# Reading the interface between a nanobody and a DUF503 protein

The target was a DUF503 domain-containing protein from a Candidatus Aminicenantes bacterium, and the binder was a nanobody.

Target sequence: MVIGLLLLEVHFPHATSLKDKRAALSGFKERIRRRFNVALAEVANQDKWQLASLAFITVNNERGIVDQTLEKIINEAEASLEGEIVQSKIVHL

Starting nanobody: QVQLVESGGGLVQVGGSLRLSCVVSGSIFEGNLIGWYRQAPGKRREMVADIGSESNINYAGSVKGRFTISRDNAKKTSYLQMNNVKPEDTGVYYCRLMLDQLYWGQGTQVTVSS

Backbone model:
Amino acid sequence: MVIGLLLLEVHFPHATSLKDKRAALSGFKERIRRRFNVALAEVANQDKWQLASLAFITVNNERGIVDQTLEKIINEAEASLEGEIVQSKIVHL
Amino acid sequence: QVQLVESGGGLVQVGGSLRLSCVVSGSIFEGNLIGWYRQAPGKRREMVADIGSESNINYAGSVKGRFTISRDNAKKTSYLQMNNVKPEDTGVYYCRLMLDQLYWGQGTQVTVSS
């Protein structure tokens, strides 16, 4: 049994409102929930329009499957969010 | 400190082959996901292939059947065998290791010429 935790910090240099940030994140979060076996939440910086902190957790019986799921989430964020990933942290439990 | 060094890039003719290497130092390598990414001019960096332990291998659709990823845990090295290369394969190829965070190499240039 392997549990994977991914923590992403995303910077939105062009965001001009909390509404713009929330719209981008809402679409991204829904795509992730539909495509992956993962629980996710915004865990900090909800009041900031240029910064978001996201947590993702997944479980599987193989580390390779967990890691590839987290990798795909990171790649999706890079491809579809109008922001920069400024930090990623990965923890296996 | 973790370091990733890519090598093996260069000029290759359309339809040719090239083998890239990524040597990892300063960390545990075995059991950790390592992947290859590429970035063409003016485009976003994209996944090409990744390999976990044993049988966990993924390929981008555009390279499946032409590229082969492998790893040698004793040498802490990943290889990307590029066969039947196409002009769209041109770009800087990076390796990436997933540990407590993502670690990137500095990249190696691959240029496909006709």

The site comprised a helical stretch of the target, from Arg63 to Ala79, and a strand carrying Ser88 to Ile90. Numbering is sequential along each chain and follows no antibody scheme. All structures and outcomes here were computed, and none was verified experimentally. Each mutant was built on the best design so far, the incumbent, and compared with it.

## 1. G52A/N56Y

With G52A/N56Y in the binder, affinity was predicted to fall sharply. In CDR2, Gly52 had grazed the target's Gln68, to which the Asn56 backbone hydrogen-bonded. Both replacements added bulk, so crowding was possible, but no reliable pose emerged to show it.

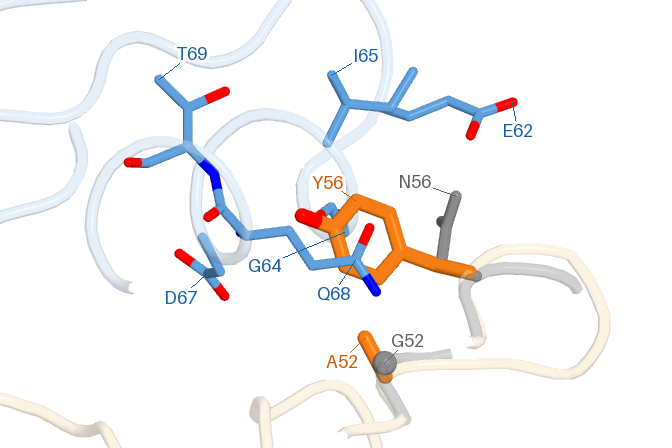
N56Y and G52A overlaid on the incumbent's pose near target Gly64, Ile65 and Gln68, with old side chains gray, new ones orange and target residues blue. In every panel, a dashed line is a polar contact in that particular model; the text follows the consensus of the predictions, so the two can differ.

## 2. G52A/D100I

The G52A/D100I mutant was expected to bind much more weakly than the incumbent. Asp100 in CDR3 had made a backbone-to-backbone hydrogen bond with the target's Ile90. Isoleucine could in principle keep that bond, so the old contacts did not explain why the pose became uncertain.

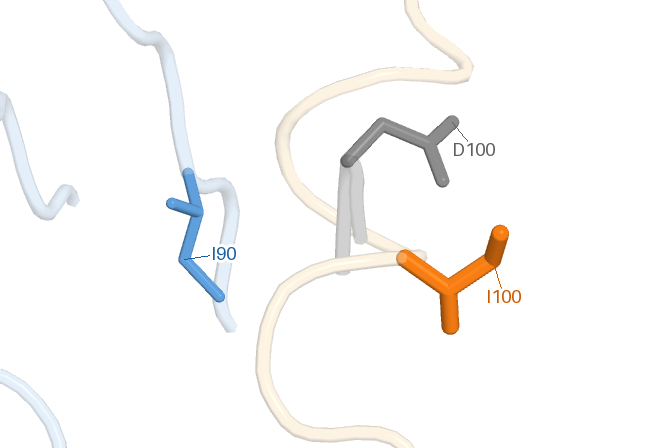
D100I overlaid beside target Ile90.

## 3. G52A/S55E/N56Y

G52A/S55E/N56Y was evaluated for binding, and the computed call was strongly unfavorable. The binder's Ser55 had no stable contact with the target, and a glutamate there failed to rescue the first mutant's pair of changes. Again the complex could not be modelled with confidence.

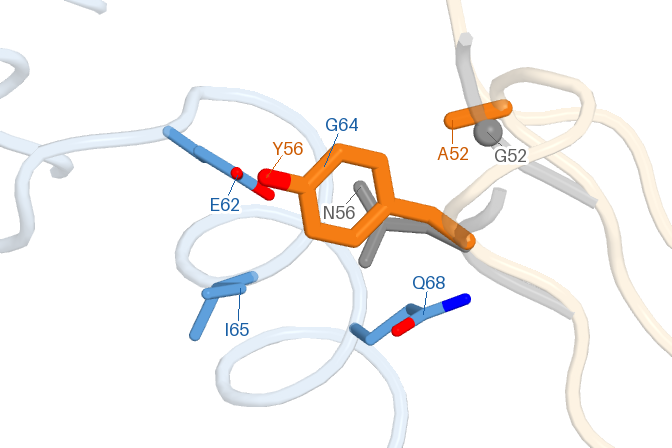
N56Y and G52A overlaid near target Glu62, Gly64, Ile65 and Gln68.

## 4. L33S/L102A

Carrying L33S/L102A, the binder had a far lower predicted affinity. Leu33 in CDR1 had rested against the target's Asp67, Gln68 and Glu71, and Leu102 in CDR3 against its Ile74 and Ile90. Shrinking both probably removed too much nonpolar packing, and no dependable pose remained.

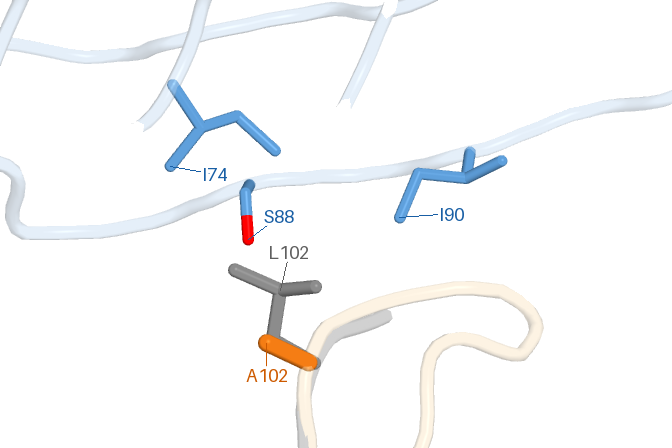
L102A overlaid near target Ile74, Ser88 and Ile90.

## 5. G31Q/R96Q

One would have expected G31Q/R96Q to bind far less tightly. Gly31 in CDR1 was peripheral, but Arg96 in CDR3 had formed a salt bridge with the target's Glu71 and a hydrogen bond with its Asn75. Neutral glutamine cannot make that bridge, a plausible reason for the unresolved pose, though neither change was tested alone.

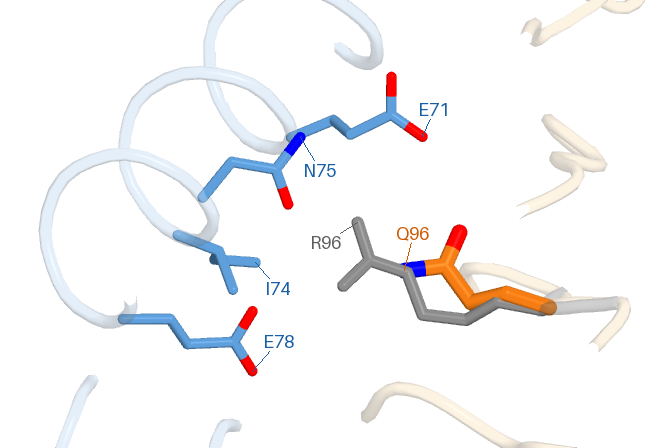
R96Q overlaid near target Glu71, Asn75 and Glu78.

## 6. D100T/Q101F/L102K

For D100T/Q101F/L102K, the prediction was heavily unfavorable, with no trustworthy pose. These CDR3 positions faced the target's strand, where the binder's Asp100 bonded through its backbone and Gln101 made only glancing contact. Lysine at 102 would have brought a charge against the target's Ile74 and Ile90, making it one suspect among the three.

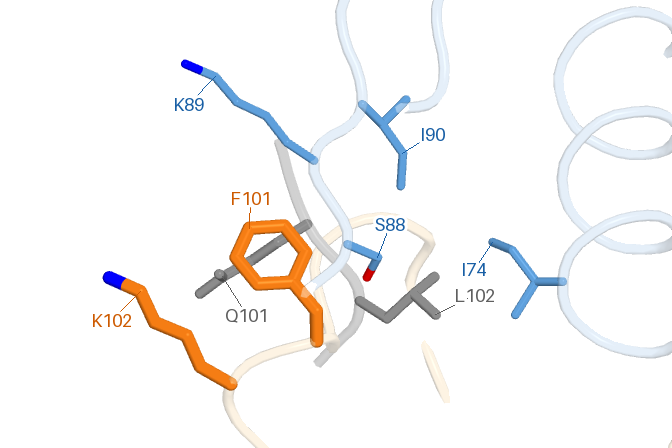
Q101F and L102K overlaid near target Ile74, Ser88, Lys89 and Ile90.

## 7. N56L/N58Q

With N56L/N58Q, predicted affinity rose, and this mutant became the incumbent. CDR2 position 56 traded its backbone bond to the target's Gln68 for leucine packing on Gly64, where the lack of a side chain leaves the helix exposed. The binder's Asn58 had scarcely reached the target's Gln68 and Lys72, whereas the longer glutamine lay against the former and hydrogen-bonded to the latter. These gains apparently outweighed the binder's Leu102 slipping off target Ile90.

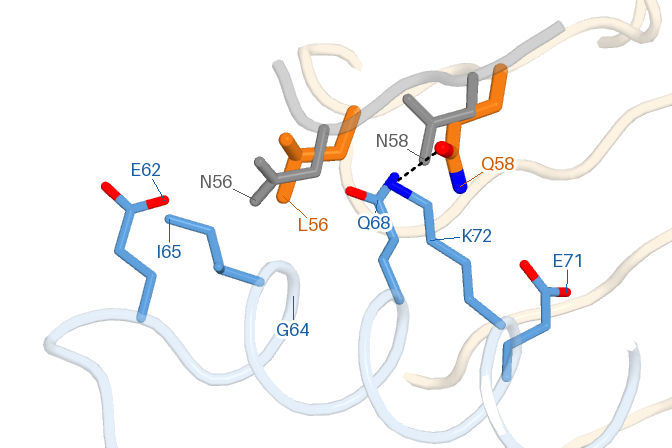
N56L and N58Q near target Gly64, Gln68 and Lys72.

## 8. M98L/L99W/L102Y

M98L/L99W/L102Y was expected to bind much more weakly and gave no convincing pose. In CDR3, Met98 had lain across the target's Asp67, Glu71 and Ile90, Leu99 had brushed Ile90, and Leu102 had met Ile74 and Ser88. A branched residue and two large aromatics may have fitted poorly between helix and strand.

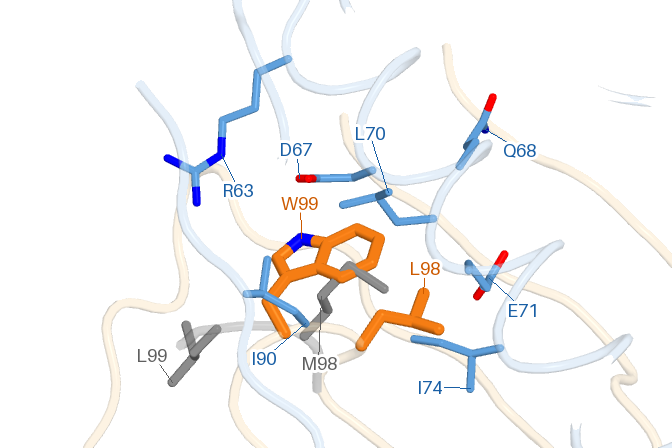
M98L and L99W overlaid near target Asp67, Leu70, Glu71 and Ile90.

## 9. L33F/Q58Y

The computed verdict on L33F/Q58Y was strongly negative. The binder's Leu33 had fitted against the target's Asp67 and Glu71, while Gln58 held the new bond to target Lys72. Rigid rings may have been too bulky for the helix face, but the pose was too uncertain to tell.

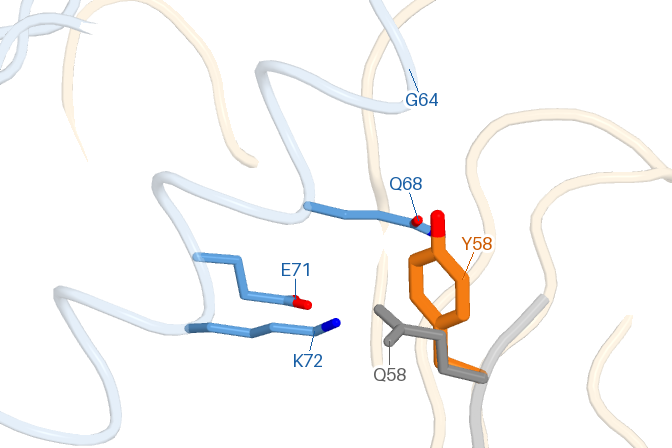
Q58Y overlaid near target Gln68, Glu71 and Lys72.

## 10. G52A/Q58D

Once the binder carried G52A/Q58D, its predicted affinity rose, and both changes were kept. Ala52 settled onto the target's Gly64, where the binder's glycine had made no lasting contact. Asp58 turned the hydrogen bond with target Lys72 into a salt bridge and hydrogen-bonded to target Gln68, as did the binder's Asp50.

G52A had also been in the first three mutants, so its accompanying changes or the earlier CDR2 sequence presumably mattered to those losses.

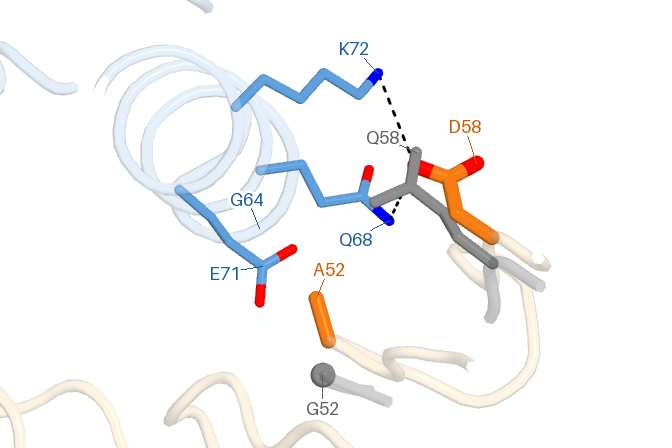
Q58D and G52A near target Gly64, Gln68 and Lys72.

## 11. L33Q/L102Y

Compared with the new incumbent, L33Q/L102Y was expected to bind far more weakly. The binder lost one leucine from the target's Asp67, Gln68 and Glu71, and another from its Ile74. Polar glutamine and bulky tyrosine may have been poor substitutes, though no credible pose was available to inspect.

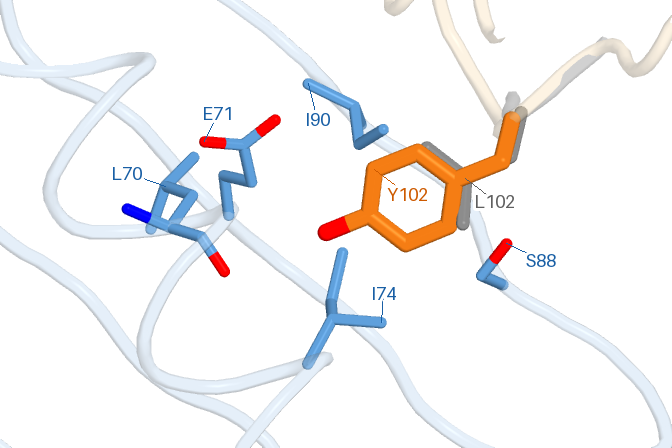
L102Y overlaid near target Ile74, Ser88 and Ile90.

## 12. G31P/R96K

G31P/R96K was assessed for binding, and the computed call was unfavorable. The binder's Pro31 leaned on the target's Arg63, which glycine had only skimmed, and framework Arg45 gained a salt bridge to target Glu78. The binder's Lys96 kept the bridge to target Glu71 but lost arginine's hydrogen bond to Asn75. Charge alone may not have sufficed there, or proline may have strained CDR1.

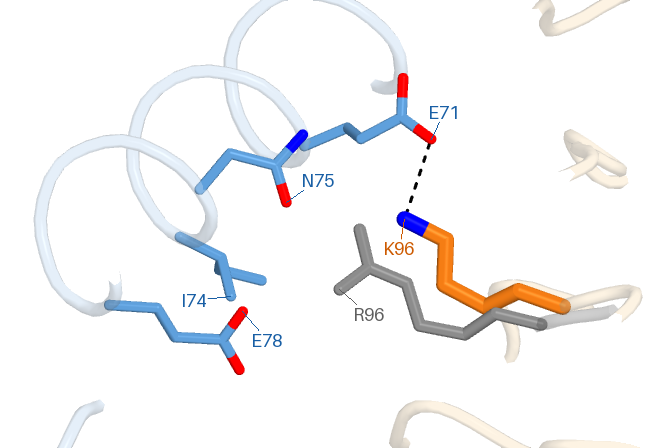
R96K near target Glu71, Asn75 and Glu78.

## 13. L33F/D58W

With L33F/D58W, modelled affinity dropped steeply and the pose became unreliable. Tryptophan could not reproduce the salt bridge from the binder's Asp58 to the target's Lys72. As in mutant 9, aromatics arrived at binder positions 33 and 58 together, so the blame could not be divided.

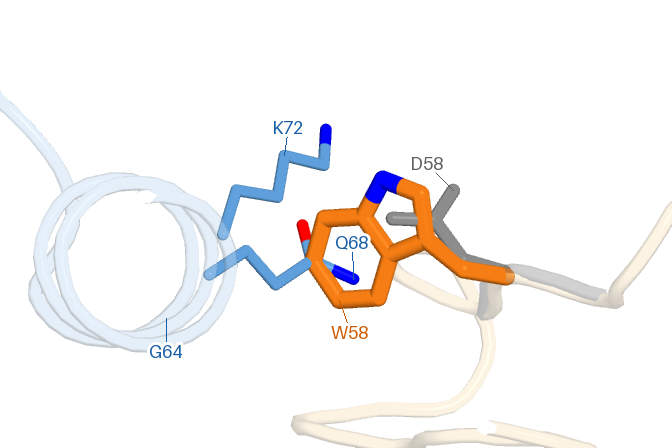
D58W overlaid near target Gly64, Gln68 and Lys72.

## 14. G31R/D50S/L102I

The G31R/D50S/L102I mutant was expected to bind more tightly and took over as incumbent. Asp50 in CDR2 had bonded to the target's Gln68 but sat close to its Glu71, acid against acid. Serine replaced that likely repulsion with a hydrogen bond to Glu71. The binder's Ile102 kept the packing on target Ile74 and added both packing and a backbone hydrogen bond at Ser88. Binder position 31 stayed marginal as arginine.

Elsewhere, the binder's Leu56 reached target Gln68, and its Asp58 moved near the like charge of Glu71. The binder's Tyr37 and Arg96 lost their polar links to that glutamate, and its Asn32 let go of target Arg63.

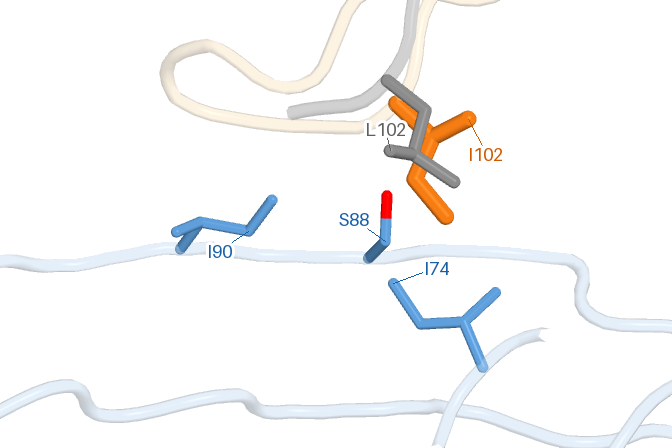
L102I near target Ile74, Ser88 and Ile90.

## 15. L33D/M98L/Q101R

On L33D/M98L/Q101R, the prediction was strongly unfavorable, without a believable pose. Aspartate at binder position 33 would have faced the target's acidic Asp67 and Glu71, suggesting repulsion. The binder also lost Met98, which had covered target Leu70, Glu71 and Ile90, while the replaced Gln101 had hardly engaged the strand.

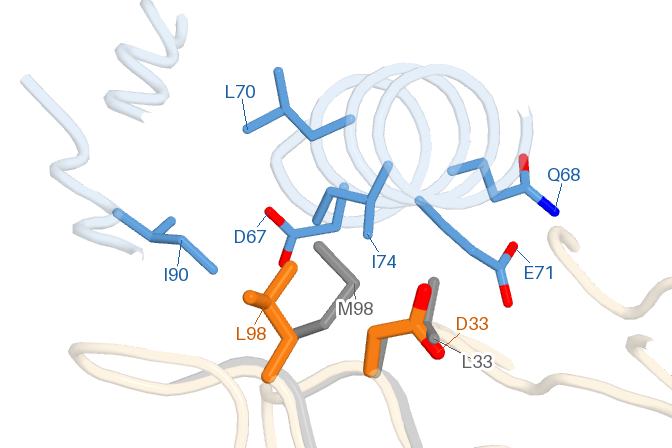
M98L and L33D overlaid near target Asp67, Leu70, Glu71 and Ile90.

## 16. S50D/I102L

Given S50D/I102L, the binder's predicted affinity fell sharply. Its Asp50 regained the bond to the target's Gln68 but again crowded the charge of Glu71, and its Leu102 touched target Ile74 and Ile90 without bonding to Ser88. Since Arg31 remained, this reversal tied the gain in mutant 14 to the other two changes, without separating them.

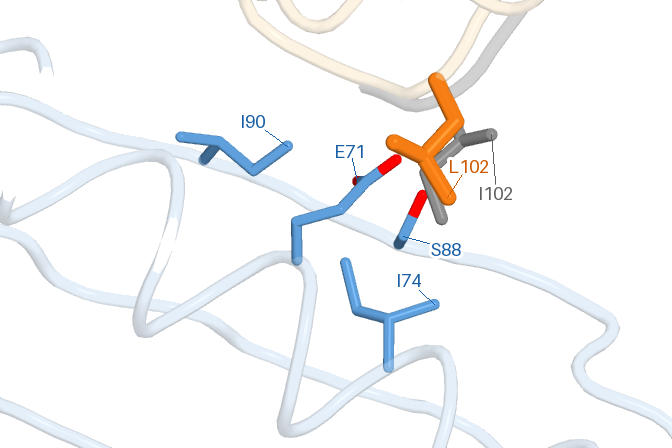
I102L near target Ile74, Ser88 and Ile90.

## 17. I57A/D58S

I57A/D58S was expected to bind more weakly than the incumbent. Binder position 57 only grazed the target's Gln68 either way. Ser58 escaped the like charge of target Glu71 but gave up the salt bridge to Lys72, probably the greater cost. The binder's Leu56 also left target Ile65, while its Asn32 regained the bond to Arg63.

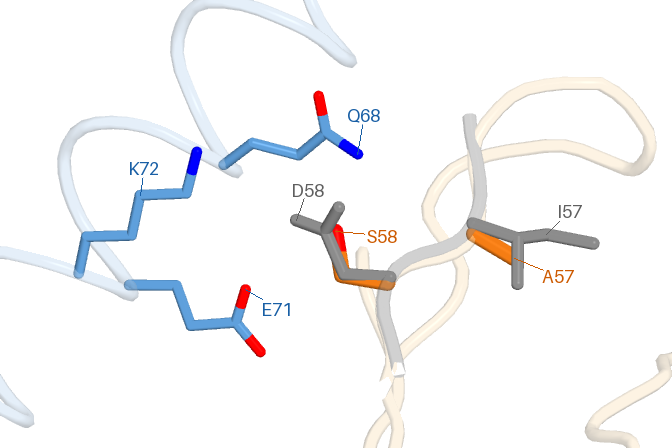
D58S and I57A near target Gln68, Glu71 and Lys72.

## The resulting design and what the target favored

Mutant 14 was the best overall, with a confidently modelled interface and far better predicted binding than the start. It carried G31R/D50S/G52A/N56L/N58D/L102I.

Final nanobody: QVQLVESGGGLVQVGGSLRLSCVVSGSIFERNLIGWYRQAPGKRREMVASIASESLIDYAGSVKGRFTISRDNAKKTSYLQMNNVKPEDTGVYYCRLMLDQIYWGQGTQVTVSS

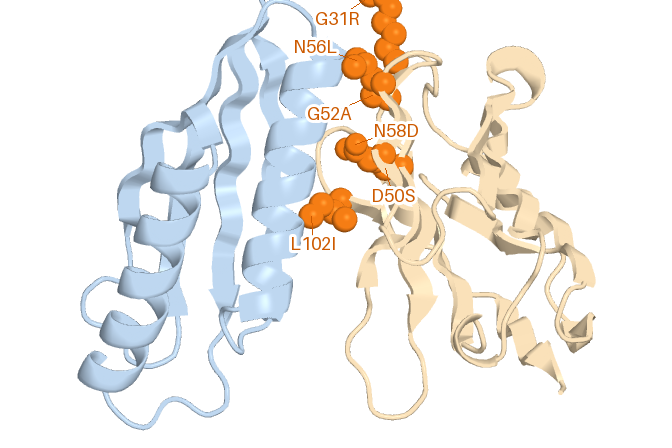
The whole final complex, with the target pale blue, the binder pale orange and side chains differing from the start as orange spheres.

Along the helix, the predictions favored compact nonpolar binder residues: Ala52 and Leu56 over the target's Gly64, and Leu33 against its Asp67, Gln68 and Glu71. They also favored a small neutral hydrogen-bond donor at binder position 50 facing target Glu71, and an acid at 58 for target Lys72. The binder's Tyr37 and Arg96 both bonded to target Asn75, with the arginine finally pairing with Glu78.

Toward the strand, they favored flexible Met98 on the target's Leu70 and Ile90, Ile102 on its Ile74 and Ser88, and backbone hydrogen bonds from binder positions 100 and 102. They disfavored replacing Leu33, Arg96 or Met98, putting aromatics at 56, 58 or 102, and placing acids at 33 or 50 beside the target's Glu71. Because every mutant combined changes, these preferences remained inferences.